Client: The target is an AAA+ ATPase domain-containing protein from Actinomycetes, possibly a single domain: MGYPGRLILLCGLPGSGKTTLARRLARELPAIRLCPDEWLSGLGVDPYAEEARDRLEGLLRQHAYELLRLGQDVILEFGFWARAERDELRLAARALGAAVELRYLDVPLDVLWRRLESRNSAGAQEVALISKDAIERWAKVFQAPDQDELALFDKPHVQRDG

The starting nanobody, numbered sequentially, is: QVQLVESGGGLVQTGGSLRLSCAASGRTSSIKAIGWFRQAPGKEREFVSSIIFINDVTFYANSVKGRFTISRDNAKNTVYLQMNSLKAEDTAVYYCAARLSYPRDFDSPRSYGYWGQGTQVTVSS

This is the structural model for those sequences.
């Protein structure tokens, strides 16, 4: 098997269901999930320490490229709010000869709020509470992919004969 | 590696104006947001304003809305804070800060990885 693995980018705001989708895909393909939140949590790092997250995401990108070169499918759960970030990963995957998918989880803001509100009510005291105002601010920053951008990515190919 | 240098601080009377500058150097193309924070003696560093480089969306602390304006000049890698109608409670050391990751929370100091040295703003009666 001489072909690179397939890169899968999960795009969406917090609460959009990225982790749920990533876990399902990881079993079905199979694929390796690279989720910065899980790594930071496992290291005991403050989830709001953005310098540490930035460094970690850089390392996980390089690790993803190594895995792709070895033929392993990889899922990145980075959120991918910015068009420029999605372009960068798409072009990098193309340079490796790897297929690349963008899975956009388009969830209405009121649904996101209900999911996160439920999480805040049930969560531990040490988990940072997310306000409705924060969700509205996130939405102002998030560059949702349009149909022209989505067309730049490969179509999902979920079955492997083998 | 990003370096930030603030300038424009000084002494001004109540009701006056100052314009602070935050000049960035190094890996400036990687900057995703710049924020301004301030710290008065004996107090915690507090959020003032931020600008998100993706789409130039701006945010302001309630205490400065309508008086302060954040803006940037992409060609000069510089962000400005125009401070109008200054009050005694605006007296503080003002810091600019940059983050290289895409923002999730941009009104907390821990959300920023790179900091300038600060510039003193003193507002007298």
């Amino acid at each position: 098997m001489g072909y690179p693995g397939r890169l899968i980018l999960l795009c969406g705001l917090p609460g959009s269901g990225k982790t749920t989708l990533a876990r399902r895909l990881a079993r079905e393909l199979p694929a390796i999930r690279l989720c910065p939140d899980e790594w930071l949590s496992g290291l005991g790092v403050d989830p709001y320490a953005e310098e540490a997250r930035d460094r970690l995401e850089g390392l996980l990108r390089q690790h993803a490229y190594e895995l792709l070169r070895l033929g392993q499918d990889v899922i990145l759960e980075f959120g991918f709010w910015a068009r420029a970030e999605r372009d960068e990963l798409r072009l990098a995957a193309r340079a490796l000869g790897a297929a690349v998918e963008l899975r956009y989880l388009d969830v209405p803001l009121d649904v996101l709020w209900r999911r996160l509100e439920s999480r805040n009510s049930a969560g531990a005291q040490e988990v940072a509470l997310i306000s409705k105002d924060a969700i509205e601010r996130w939405a102002k920053v998030f560059q949702a992919p349009d149909q022209d951008e989505l067309a730049l990515f490969d179509k999902p190919h979920v079955q492997r004969d083998g | 590696q990003v370096q930030l240098v603030e300038s424009g601080g000084g002494l001004v009377q109540t009701g006056g104006s100052l314009r602070l500058s935050c000049a960035a150097s190094g890996r400036t193309s990687s900057i995703k947001a710049i924020g301004w924070f301030r710290q008065a003696p004996g107090k915690e560093r507090e959020f003032v304003s931020s600008i998100i480089f993706i789409n130039d969306v701006t945010f302001y602390a309630n205490s400065v809305k309508g008086r302060f304006t954040i803006s940037r000049d992409n060609a000069k890698n510089t962000v400005y804070l125009q401070m109008n109608s200054l009050k005694a409670e605006d007296t503080a050391v003002y810091y600019c800060a940059a983050r290289l990751s895409y923002p999730r929370d941009f009104d907390s100091p821990r959300s920023y990885g790179y900091w300038g040295q600060g510039t003193q703003v003193t507002v007298s009666s």

Consultant: All structures and effects discussed here are model predictions, untested by experiment.

Client: What does Y to R at binder position 102 do?

Consultant: It is predicted to be neutral. This CDR3 tyrosine rests against the target's A82 and E85, whereas arginine forms salt bridges with E57 and E85 and leans on W81. The new charge pairs may only offset the lost ring packing. The starting design remains the template.

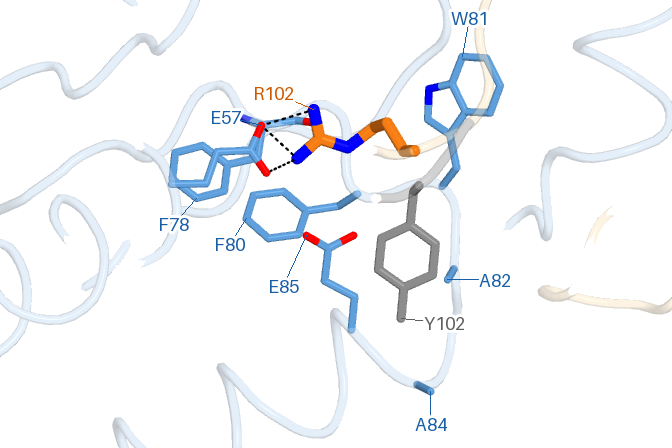
Y to R at position 102 near the target's E57, W81 and E85, with the old side chain gray, the new one orange and target residues blue. These views use one predicted model apiece and draw its polar contacts as dashes; some don't hold up in repeat predictions, and the text doesn't count them.

Client: And S to G at position 101, Y to H at 102 and P to S at 103?

Consultant: The score is essentially unchanged. Glycine gives up a hydrogen bond to the target's E50, but the serine at 103 supplies one, and histidine settles against the target's W81. The binder's R99 loses its salt bridge to E50. These exchanges appear to balance, and the template stays.

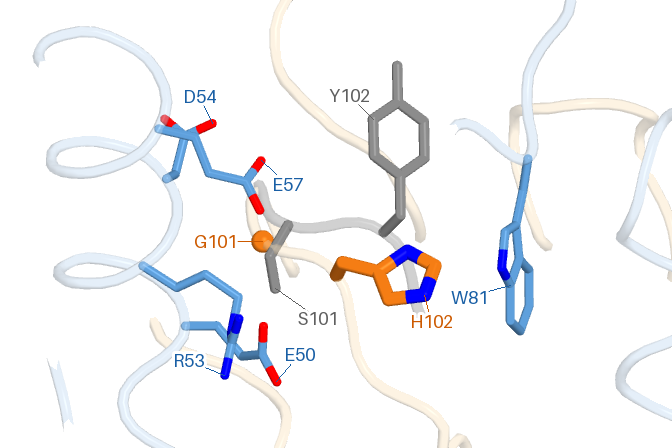
Y to H at position 102 and S to G at 101 near the target's E50 and W81, with the old binder overlaid on the new pose.

Client: What about L to P at position 100, F to M at 106 and G to E at 113?

Consultant: Together they are predicted to be neutral, so none is kept. Proline extends the leucine's contact with the target's D54 to E50 and E51, and methionine shifts from the target's V141 to R137. Glutamate hydrogen-bonds to the target's E50 backbone, though placing an acid among acids may cancel that gain.

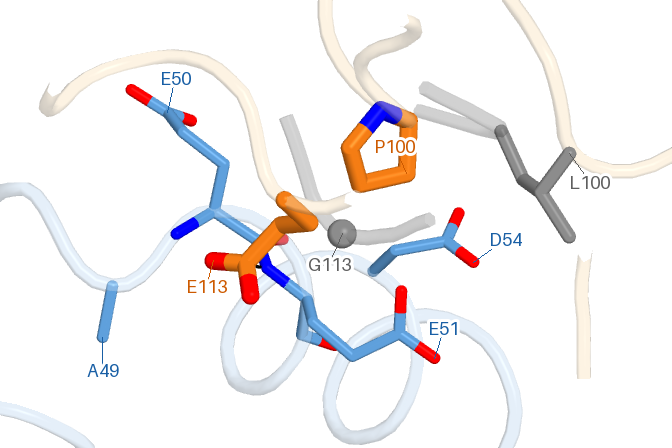
L to P at position 100 and G to E at 113 beside the target's E50, E51 and D54.

Client: How about N to V at position 55, R to L at 104 and R to L at 110?

Consultant: This mutant is predicted to impair binding severely, and has no reliable pose. In the template, the binder's N55 in CDR2 hydrogen-bonds to the target's K140 backbone, while its R104 and R110 pair with the target's D37 and D46. Hydrocarbon side chains can make none of these bonds, but which loss matters is unresolved.

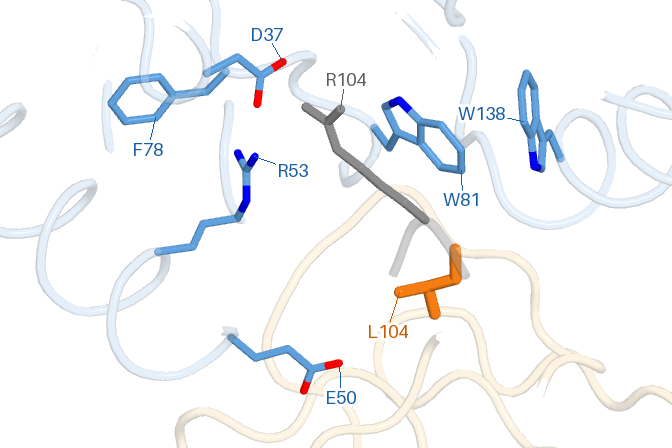
R to L at position 104 among the target's D37, R53 and W138.

Client: Suppose we take N to D at position 55, R to E at 104 and G to N at 113?

Consultant: That is inferior by the score, and its placement is uncertain. Glutamate at 104 would face the target's D37, possibly turning attraction into repulsion, but the other replacements could also contribute.

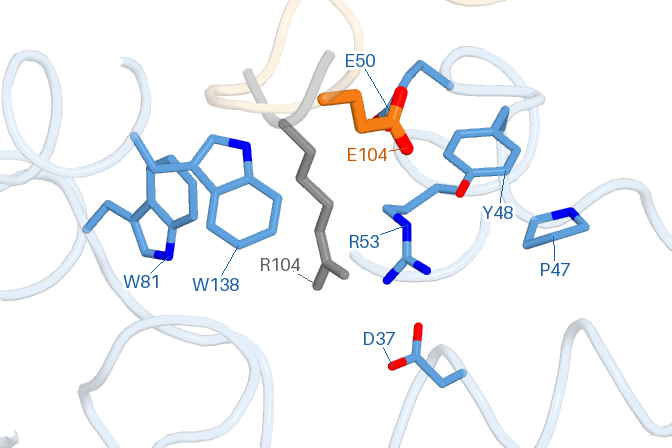
R to E at position 104, overlaid on the earlier pose, near the target's D37, E50 and R53.

Client: What follows from F to Y at position 59, S to R at 101 and R to I at 110?

Consultant: They are expected to reduce affinity sharply, leaving no trustworthy pose. The binder's F59 normally lies against the target's R137 and V141, and its S101 bonds to E50. Crowding at 59 or 101 is plausible, as is the loss of arginine 110's contacts with the target's D46 and Y48.

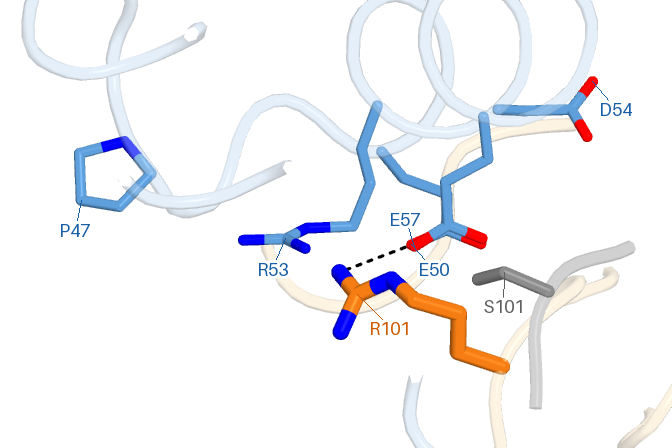
S to R at position 101 near the target's E50, R53 and D54.

Client: And I to V at position 54 alone?

Consultant: No real change in binding is predicted. The shorter CDR2 side chain still meets the target's Q143 but no longer reaches A82, suggesting that contact is dispensable. The template keeps isoleucine.

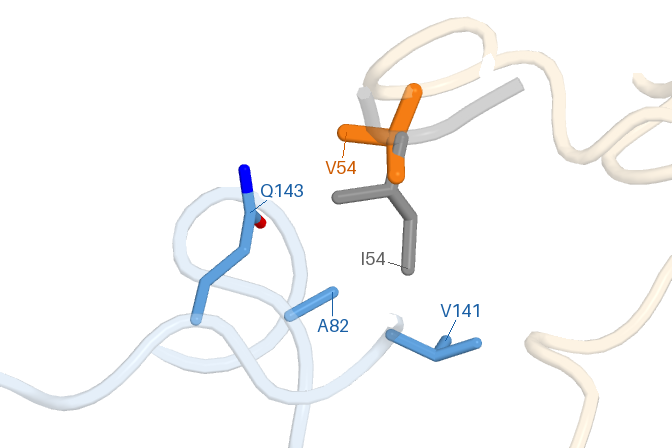
I to V at position 54 beside the target's A82 and Q143.

Client: What of I to P at position 54, R to E at 99 and R to E at 110?

Consultant: These are predicted to destabilize the complex greatly, and no dependable pose emerges. Both arginines pair with target acids, E50 and D46 respectively, so glutamates would probably be repelled. Proline may also distort CDR2.

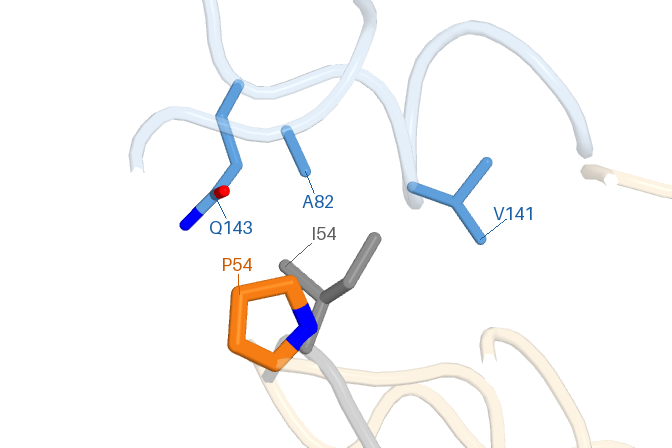
I to P at position 54 near the target's A82, V141 and Q143.

Client: What does R to L at position 104 do by itself?

Consultant: It is predicted to be beneficial, and becomes the template. Arginine pairs with the target's D37 but also sits near its positive R53. Leucine keeps the backbone hydrogen bond to the target's W138, and shedding the charge apparently outweighs losing the salt bridge. The earlier failure containing this replacement therefore points toward positions 55 or 110.

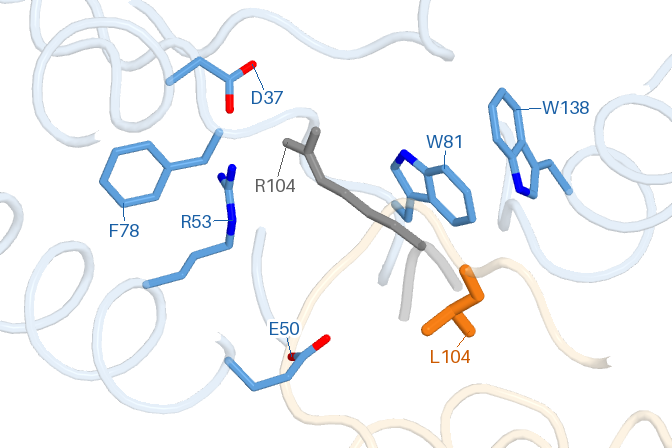
R to L at position 104 near the target's D37, R53, W81 and W138.

Client: Next, I to M at position 34, I to F at 52 and L to R at 100?

Consultant: This mutant is superior by the score, and all three carry forward. Like leucine, arginine 100 touches the target's D54, but it adds salt bridges to E51 and D54, suiting this acidic helix. The binder's R27 also pairs with E51, while its R99 lets go of E50. Position 52 still contacts the target's V141, and 34 makes no lasting contact. Arginine is the likeliest contributor, though it is not isolated.

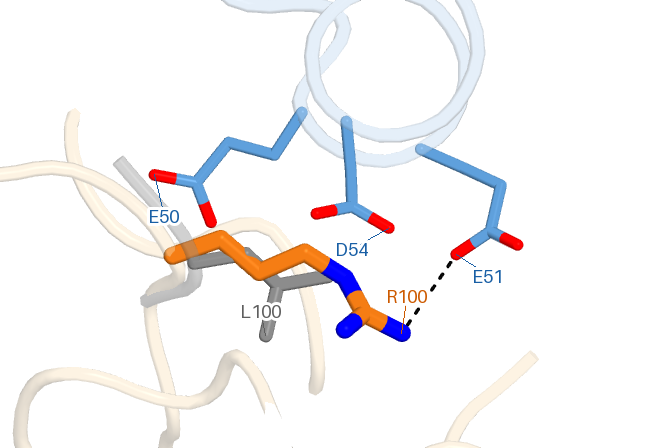
L to R at position 100 beside the target's E50, E51 and D54.

Client: And S to N at position 101, L to I at 104 and Y to T at 112?

Consultant: The combination is expected to enhance affinity, giving a new template. Serine already bonds to the target's E50; asparagine bonds to its backbone and nestles against both E50 and R53. The binder's R99 regains its E50 salt bridge, and its P103 reaches the target's P14. Isoleucine loosens contact with the target's W138, and 112 remains peripheral, so the gain may reflect a better-seated CDR3 overall.

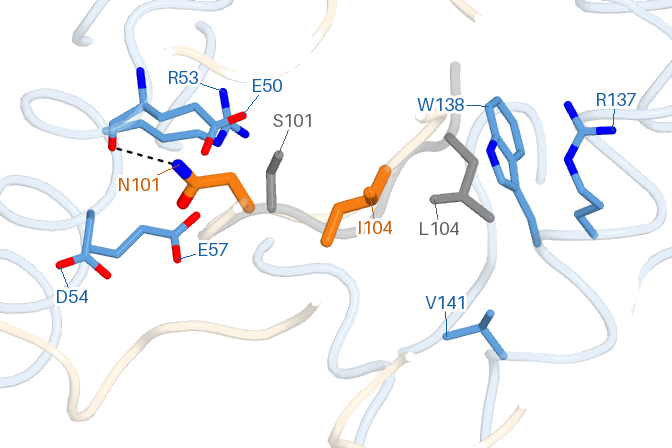
S to N at position 101 and L to I at 104 near the target's E50, R53 and W138.

Client: How about I to L at position 54, R to H at 110 and T to R at 112?

Consultant: That is predicted to be deleterious, so the template stands. Leucine adds contact with the target's V141, and arginine 112 pairs with its D46. Histidine still touches the target's Y48 but lacks arginine 110's hydrogen bond to it, and the binder's Y102 leaves V141. Those losses may matter, but the contacts give no clear explanation.

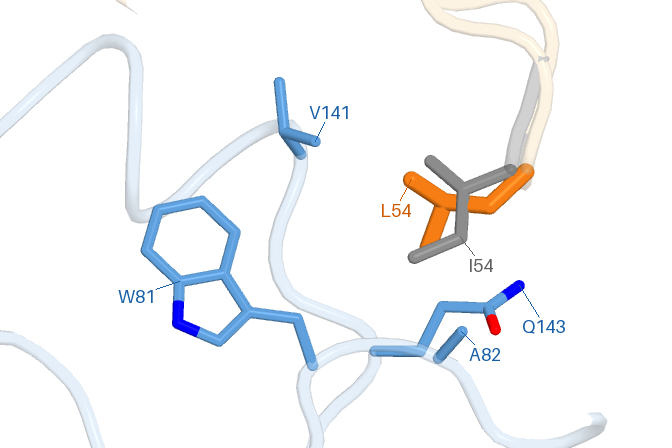
I to L at position 54 near the target's A82, V141 and Q143.

Client: What about R to D at position 99, R to F at 100 and R to E at 110?

Consultant: This mutant is far inferior by the score, with no credible pose. It removes salt bridges to the target's E50 and E51 and the hydrogen bond to its Y48. Swapping three positive charges for two negative ones probably clashes with this acidic surface.

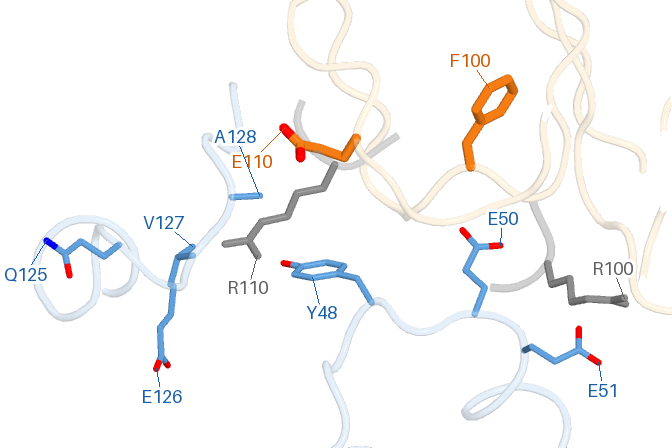
R to F at position 100 and R to E at 110, overlaid on the earlier pose, near the target's Y48, E50 and E51.

Client: And F to A at position 59 alone?

Consultant: It is predicted to impair binding greatly. The CDR2 ring covers the target's R137, K140 and V141, which alanine is too short to reach, and the binder's D105 also loses its salt bridge to R137. As a lone replacement, it is direct evidence that the model favors bulk here.

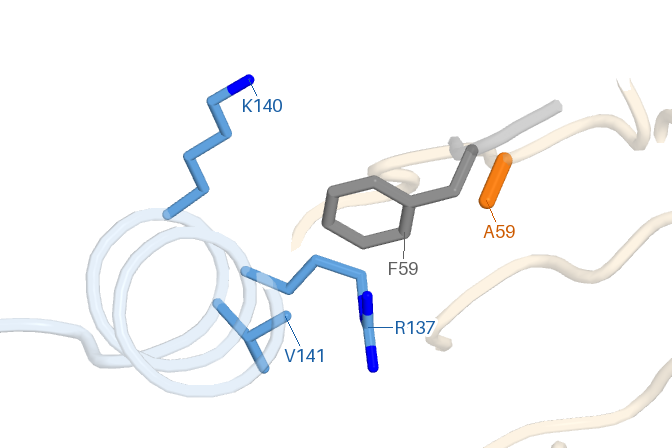
F to A at position 59 opposite the target's R137, K140 and V141.

Client: What happens with F to M at position 52, R to Y at 99 and D to W at 105?

Consultant: They are predicted to destabilize the complex substantially. Methionine keeps contact with the target's V141, but tyrosine cannot form a salt bridge with its E50. Tryptophan abandons the target's R137 for Y48, A128 and I130. The pose shifts, and the binder's R27 loses its acidic partners, so the new packing seems poor compensation.

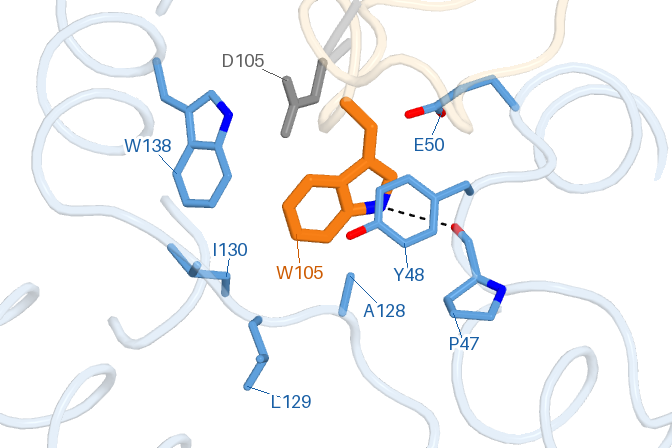
D to W at position 105 near the target's Y48, A128 and I130, with the old binder overlaid on the new pose.

Client: And R to L at position 27, S to Y at 30 and S to T at 108?

Consultant: A large reduction in affinity is expected. In CDR1, leucine drops arginine's salt bridges to the target's E51 and D54, and tyrosine merely grazes D54, where serine forms a hydrogen bond. Position 108 stays clear of the target either way, so the CDR1 losses are the likelier cause.

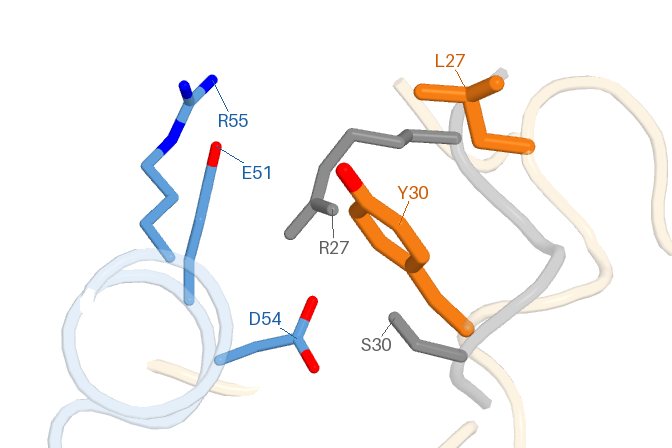
R to L at position 27 and S to Y at 30 near the target's E51, D54 and R55.

Client: Which design comes out best?

Consultant: The template carrying M34, F52, R100, N101, I104 and T112, which is far superior to the start by the score and has a confidently predicted interface: QVQLVESGGGLVQTGGSLRLSCAASGRTSSIKAMGWFRQAPGKEREFVSSIFFINDVTFYANSVKGRFTISRDNAKNTVYLQMNSLKAEDTAVYYCAARRNYPIDFDSPRSTGYWGQGTQVTVSS

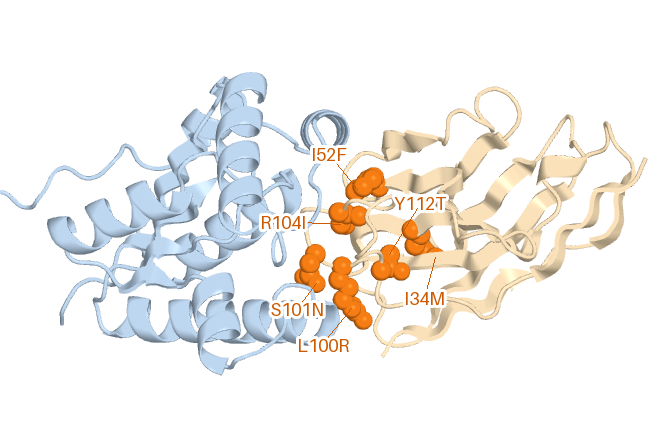
The final complex, with the target pale blue, the binder pale orange and side chains differing from the start as orange spheres.

Client: So what does this target want from a binder?

Consultant: The predictions favor positive and hydrogen-bonding side chains against the target's acidic E50, E51 and D54: arginines at binder positions 27, 99 and 100, serine at 30 and asparagine at 101. Around the target's R137, K140 and V141, they favor a large hydrophobic ring at 59, supported by packing at 52, a hydrogen bond from 55 and aspartate at 105. Position 104 does better with an aliphatic side chain than with arginine, while 54 tolerates valine and 102 is flexible in what it accepts.

Arginine 110, against the target's Y48, looks worth keeping: every mutant replacing it fares worse, although none changes it alone. The predictions argue against shrinking 59, stripping CDR1 of its polar contacts, or putting acids at 99 and 110.